The target is a bacterial DUF1810 domain-containing protein.

Target sequence: MQDDPHELKRFLAAQMPVFDTAVKELRAGRKESHWMWFVFPQLRCLGRSATAERYGIASLEEARAYLAHPVLGKRLEFATETVLSVDPPSLHTLFGSPDDLKFHSSMSLFDAADGSAHSVFRAALGRWFGGRSDEGTARLLGL

Starting binder: MSLEDLKKLTKEEKIALAKEFMELVKAGKYDIEYDSDYYDDLHFKFLEFIEEKFGVSHDDAVMFMSAVEFTKLIKEYYKNQ

Co-folded model of the target and the binder:
Amino acid sequence: MQDDPHELKRFLAAQMPVFDTAVKELRAGRKESHWMWFVFPQLRCLGRSATAERYGIASLEEARAYLAHPVLGKRLEFATETVLSVDPPSLHTLFGSPDDLKFHSSMSLFDAADGSAHSVFRAALGRWFGGRSDEGTARLLGL
Amino acid sequence: MSLEDLKKLTKEEKIALAKEFMELVKAGKYDIEYDSDYYDDLHFKFLEFIEEKFGVSHDDAVMFMSAVEFTKLIKEYYKNQ
Repeated sequence: MQDDPHELKRFLAAQMPVFDTAVKELRAGRKESHWMWFVFPQLRCLGRSATAERYGIASLEEARAYLAHPVLGKRLEFATETVLSVDPPSLHTLFGSPDDLKFHSSMSLFDAADGSAHSVFRAALGRWFGGRSDEGTARLLGL
Repeated sequence: MSLEDLKKLTKEEKIALAKEFMELVKAGKYDIEYDSDYYDDLHFKFLEFIEEKFGVSHDDAVMFMSAVEFTKLIKEYYKNQ
């Protein structure tokens, strides 16, 4: 069975048909499709929709499992590197509102889950958010 | 009625399904707030509609009625209003 106690397979199903398009949109400097919750996940408690309920990350433990996953972790790192490789006028131009805020929350969560001083998520926080974690994410994680 | 039927849908059939769904949304069948997650939640409810119609899991529905595909279908729907 199943050794997916967090049901991470839901992200594989949601991402499989769209991940390449998501990267293409990021490289073009403008997100156009609605994939944010499953490509850059954030804590469930930050949202209140059915989408947040299904695709929200429940805990730091789930975020760590997500990063350790041989497909999902690499995809998240690659997508984050892709954001770092583009030079849009602003993060708002790239993601729009409120997906720019969702990106902040996602990077804060996965920087905490990674724990490395040199995580790609910390690099994203440095570039776009003054090195600061999202306040809501930090509070929910007790940071 | 089945996963095989879902896999074989033509573009025209997908457009018809999206139109049927959007008419149910307009009729108030779904409680979807018009907020920052509206289009994500619209897609989620469309997947529930597909799950019911084809007898498939949510993961199978999202595989074959992806967020990218749904974005195209909804743009087409509004263009024809």

All structures and binding outcomes here come from computational prediction, not measurement.

Q: What happens when the binder has phenylalanine in place of Val62 and alanine in place of Val68?

A: Predicted affinity falls sharply, and no reliable pose emerges. Val62 originally rests against the target's Ala13 and Ala14, and Val68 against its Val18 and Thr21. Crowding the first patch or underfilling the second could be responsible.

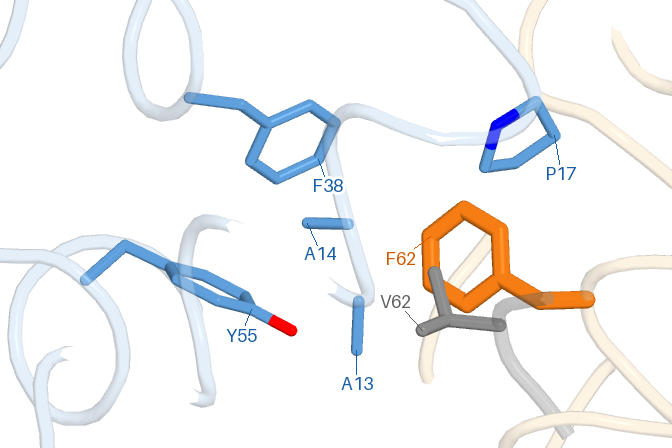
Phenylalanine (orange) in place of Val62 (gray), with target residues in blue, including Ala13 and Ala14. Each close-up shows one of several predicted models, with close polar atoms joined by dashes; the description keeps to bonds found in a majority of the models.

Q: How does the starting binder fare with glutamine in place of Glu33, alanine in place of Ser36 and glycine in place of Asp40?

A: It suffers a large predicted loss, leaving its placement uncertain. Glu33 has no stable contact, but Ser36 touches target Pro98, and Asp40 meets target Thr51 and Lys102. Glycine cannot keep the Lys102 salt bridge and may loosen the binder's helix 3.

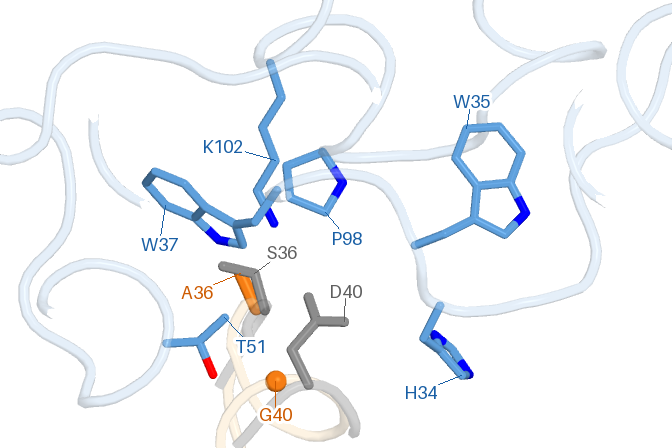
Glycine in place of Asp40 and alanine in place of Ser36, overlaid on the earlier pose near target Thr51, Pro98 and Lys102.

Q: What about serine in place of Ala27, tyrosine in place of His43 and tyrosine in place of Phe64?

A: This trial underperforms in silico. Of the new residues, only Tyr43 reaches the target, at Phe38. Meanwhile, binder Asp37 loses hydrogen bonds to target Trp37 and Ser49, and binder Asp41 loses its bond to the target's Thr51 backbone, perhaps outweighing the added packing.

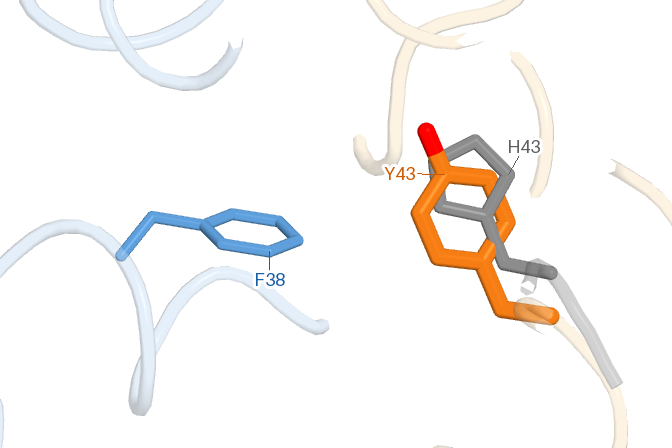
Tyrosine in place of His43, beside target Phe38.

Q: What follows from glutamine in place of Glu48 and aspartate in place of Thr71?

A: Predicted affinity rises, and both mutations enter the best design so far. Thr71, in helix 5, only grazes the target, whereas Asp71 hydrogen-bonds to the side chain and backbone of target His34. That probably explains the gain, since Gln48 makes no lasting contact and binder Asp37 loses its bond to target Trp37.

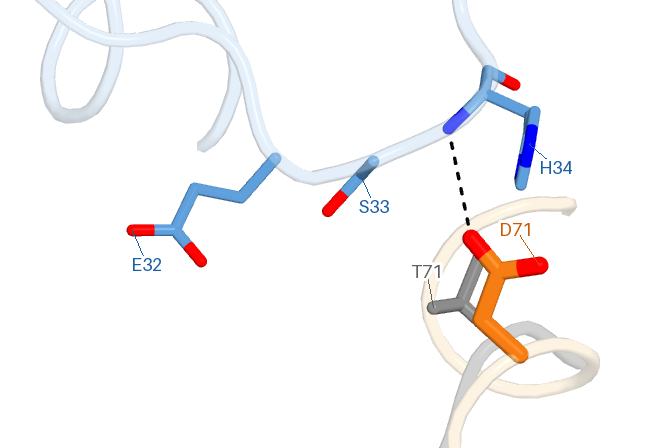
Aspartate in place of Thr71, beside target Glu32, Ser33 and His34.

Q: How does this new design respond to asparagine in place of Asp40 and phenylalanine in place of Met63?

A: The pair is predicted to be very harmful. Asn40 gains a hydrogen bond to the target's His34 backbone, but Phe63 touches only target Met16, where methionine also reaches Ala13. Binder Asp41 and His58 lose contacts too. A rigid ring may fit poorly here, though neither mutation is tested alone.

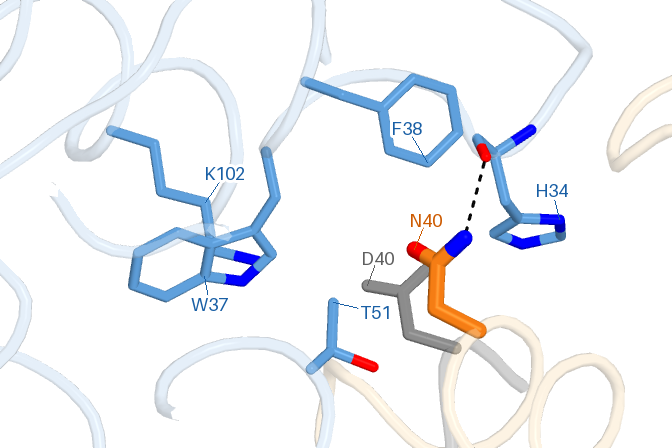
Asparagine in place of Asp40, near target His34, Thr51 and Lys102.

Q: What comes of glutamate in place of Lys29 and glutamate in place of Asp41?

A: A predicted gain, so both are kept. Glu29 has no steady partner. Glu41, in helix 3, retains aspartate's bond to the target's Ala50 backbone and adds hydrogen bonds to its Ser49 and Thr51. The longer side chain plausibly brings the carboxylate within better reach of these donors.

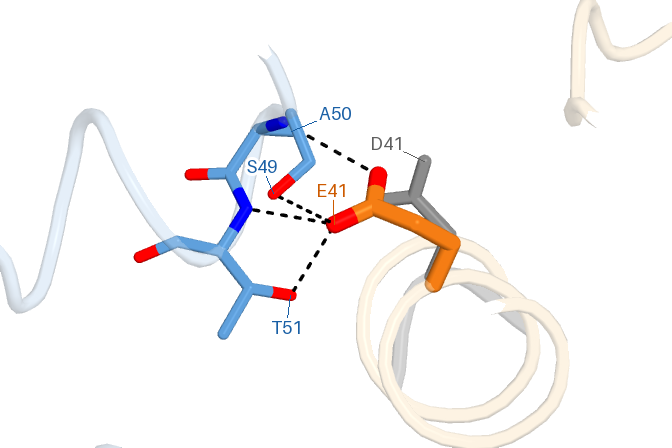
Glutamate in place of Asp41, beside target Ser49, Ala50 and Thr51.

Q: What is the effect of glutamine in place of Asp40, tyrosine in place of His58 and leucine in place of Val62?

A: Predicted affinity falls far below that of the best design so far. Gln40 hydrogen-bonds to the target's Trp37 backbone and Tyr58 to its Tyr55. However, Leu62 loses target Ala14, and binder Asp59 and Met63 leave target Ala13, suggesting that added bulk displaces helix 4.

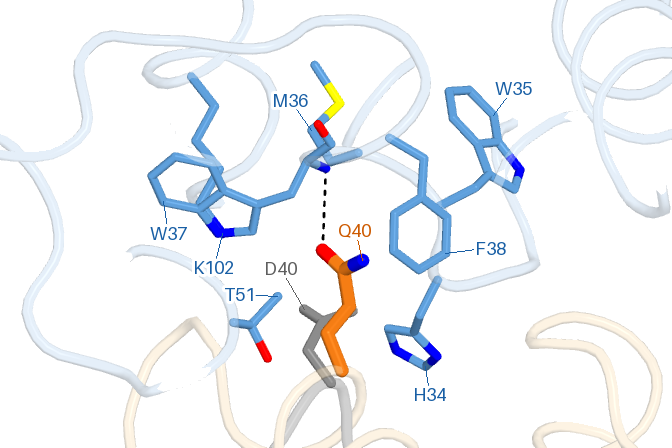
Glutamine in place of Asp40, near target His34, Trp35, Trp37 and Thr51.

Q: And tyrosine in place of His43 with phenylalanine in place of Met63?

A: The predicted loss is large, with no dependable pose to inspect. Both mutations have appeared in earlier losses. Disturbing Met63's fit against target Ala13 and Met16 is one possible cause.

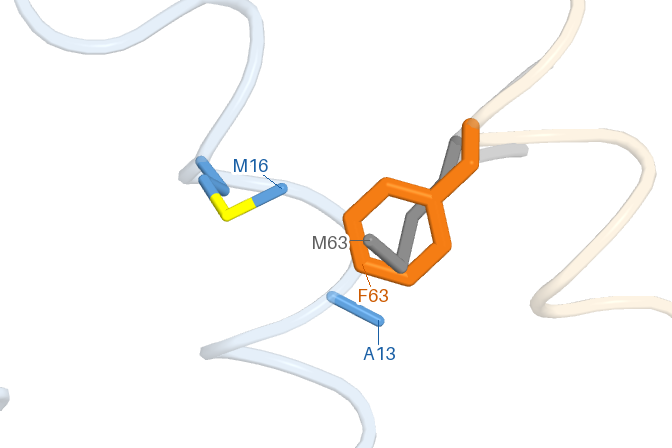
Phenylalanine in place of Met63, beside target Ala13 and Met16.

Q: What if asparagine in place of Asp40 accompanies tyrosine in place of His43?

A: The variant underperforms badly in silico and cannot be placed with confidence. Beforehand, Asp40 bonds to target Thr51 through its own backbone and His43 has no regular contact, so the contacts do not explain the result.

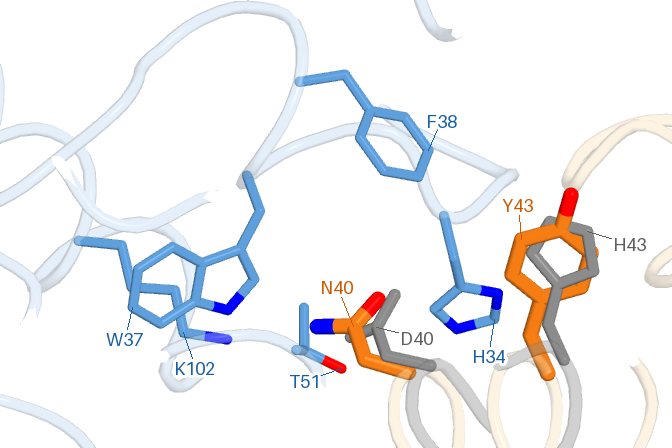
Asparagine in place of Asp40 and tyrosine in place of His43, near target His34, Phe38 and Thr51.

Q: How do serine in place of Tyr39 and tyrosine in place of Asp40 fare?

A: Predicted affinity falls steeply. Ser39 still touches target His34, while Tyr40 lies against the target's His34, Trp37 and Thr51 and bonds to its Met36 backbone. The contacts offer no clear cause, and show that a busier interface can still fare worse.

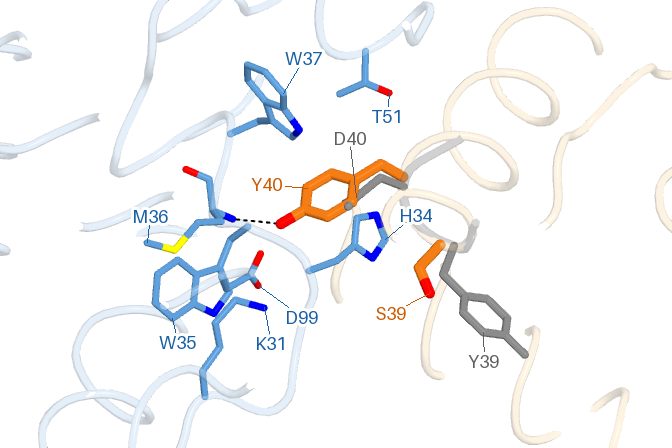
Tyrosine in place of Asp40 and serine in place of Tyr39, near target His34, Met36 and Trp37.

Q: What about asparagine in place of Asp40, tyrosine in place of Lys45 and isoleucine in place of Met65?

A: Together they are predicted to be helpful, and all are carried forward. Asn40 adds a hydrogen bond to the target's His34 backbone, Tyr45 settles against target Ala50, which lysine only brushes, and Ile65 makes no persistent contact. Binder Asp37 also regains its bond to target Trp37. Asn40 has featured in large losses too, so its companion mutations appear to matter.

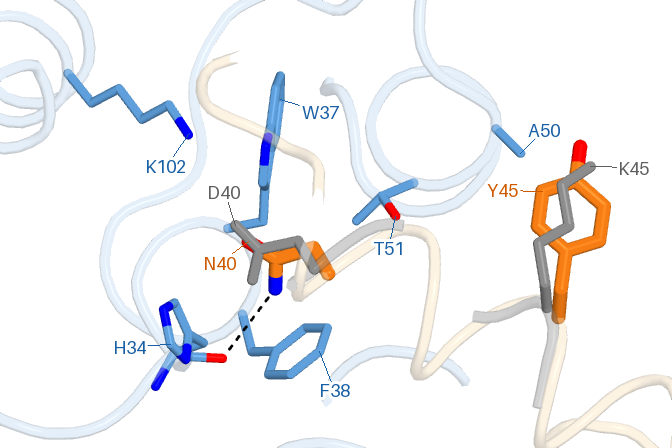
Asparagine in place of Asp40 and tyrosine in place of Lys45, near target His34, Ala50 and Thr51.

Q: What happens with glycine in place of Phe44, histidine in place of Tyr45 and glutamine in place of Ser66?

A: A large predicted loss follows, without a trustworthy pose. Phe44 covers target Ala50 and Arg54, Tyr45 shares Ala50, and Ser66 meets target Pro17. Removing the phenyl ring and putting glycine in a helix is a likely contributor.

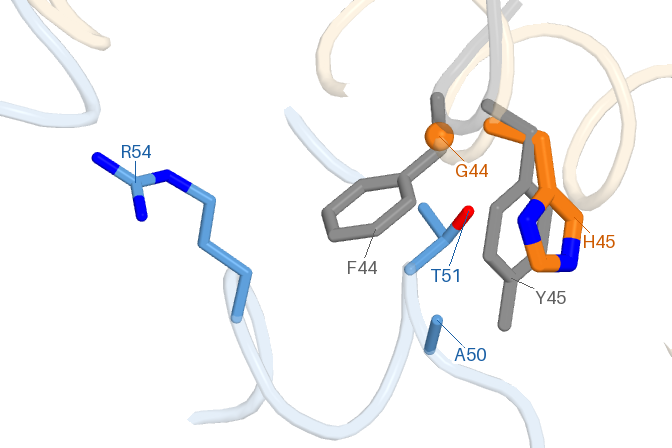
Glycine in place of Phe44 and histidine in place of Tyr45, overlaid on the earlier pose near target Ala50 and Arg54.

Q: How does the binder take phenylalanine in place of Asn40 and tyrosine in place of Asp59?

A: These are predicted to be very harmful, and the complex is left unresolved. Phenylalanine's side chain cannot hydrogen-bond to the target's His34 backbone, and tyrosine lacks the charge for Asp59's salt bridge with target Arg54. Either could matter.

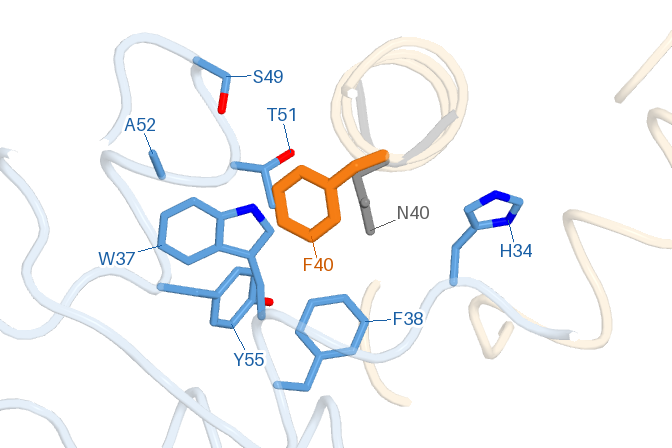
Phenylalanine in place of Asn40, overlaid on the earlier pose near target His34, Trp37 and Thr51.

Q: What results from glutamate in place of Asn40, tryptophan in place of His58 and isoleucine in place of Val68?

A: Predicted affinity falls. Glu40 gives up the bond to the target's His34 backbone and sits near its Asp99, where like charges may repel. Trp58 bonds to target Tyr55 and Ile68 keeps valine's partners, but binder Asp59 loses its salt bridge and binder Ala67 leaves target Phe38.

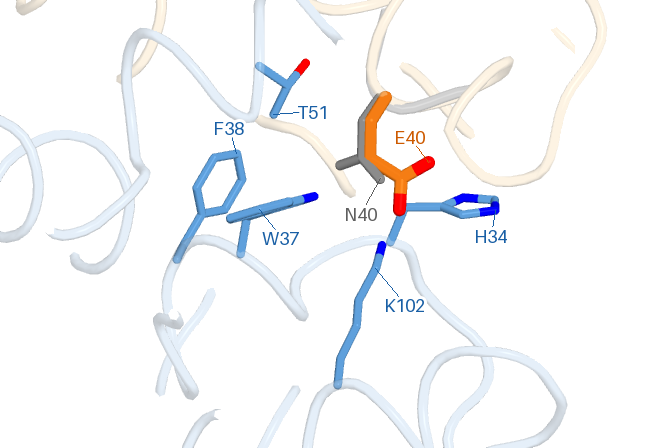
Glutamate in place of Asn40, near target His34, Thr51 and Lys102.

Q: And arginine in place of Ser36 with tyrosine in place of His58?

A: This trial underperforms the best design so far in silico. Arg36 still touches target Pro98 and Tyr58 still touches target Arg54, leaving the loss unexplained.

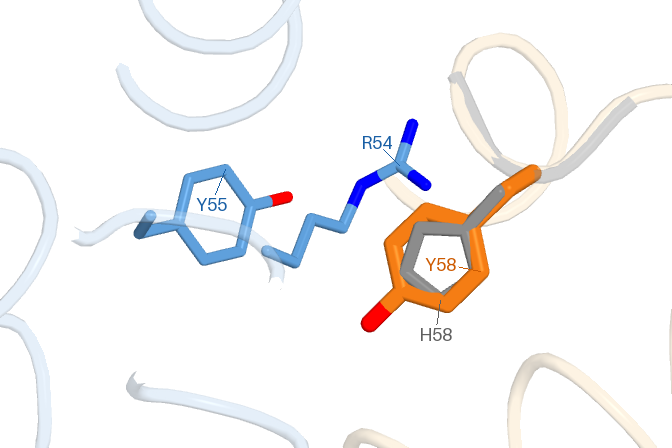
Tyrosine in place of His58, beside target Arg54 and Tyr55.

Q: What do phenylalanine in place of Asp59 and alanine in place of Val68 do?

A: They bring a large predicted loss and no convincing pose. Asp59 lies against the target's Arg10 and Ala13 and pairs with its Arg54, a setting that seems suited to an acid. Alanine also offers less surface to target Val18 and Thr21.

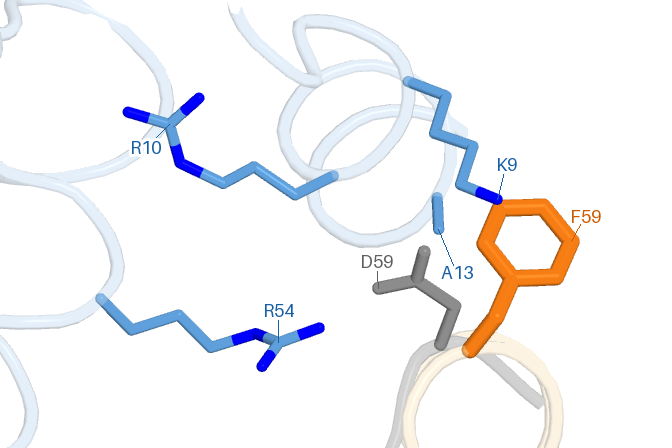
Phenylalanine in place of Asp59, overlaid on the earlier pose near target Arg10, Ala13 and Arg54.

The best design overall carries Glu29, Asn40, Glu41, Tyr45, Gln48, Ile65 and Asp71, and far outperforms the starting binder in silico.

Final binder: MSLEDLKKLTKEEKIALAKEFMELVKAGEYDIEYDSDYYNELHFYFLQFIEEKFGVSHDDAVMFISAVEFDKLIKEYYKNQ

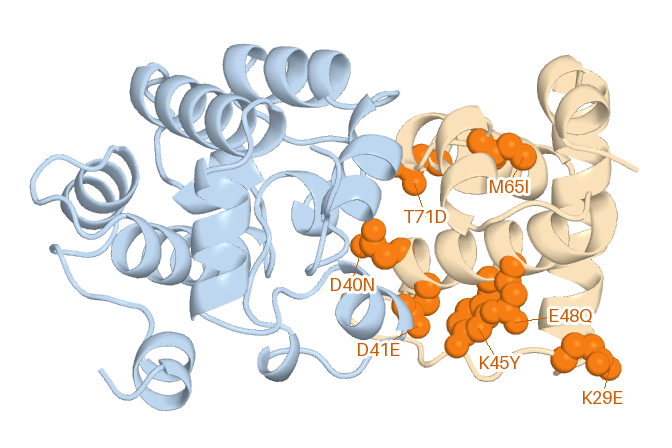
The final complex, with the target pale blue, the binder pale orange and side chains changed from the start as orange spheres.

The predictions favor polar binder side chains that meet the target's hydrogen-bonding groups and charges: glutamate at 41 for Ser49 through Thr51, aspartate at 71 and asparagine at 40 for His34, aspartate at 37 for Trp37, Ser49 and Lys102, and aspartate at 59 for Arg54. For packing, they favor the binder's aromatic Phe44 and Tyr45 over target Ala50, and its modestly sized Val62, Met63 and Val68 along the target stretch from Ala13 to Thr21.

They disfavor combinations that give the binder glycine or anything longer than asparagine at 40, tyrosine at 43, glycine at 44, larger rings at 58, aromatics at 59 or 63, extra bulk at 62, or alanine at 68. Because every trial combines mutations, each preference at a single position remains an inference.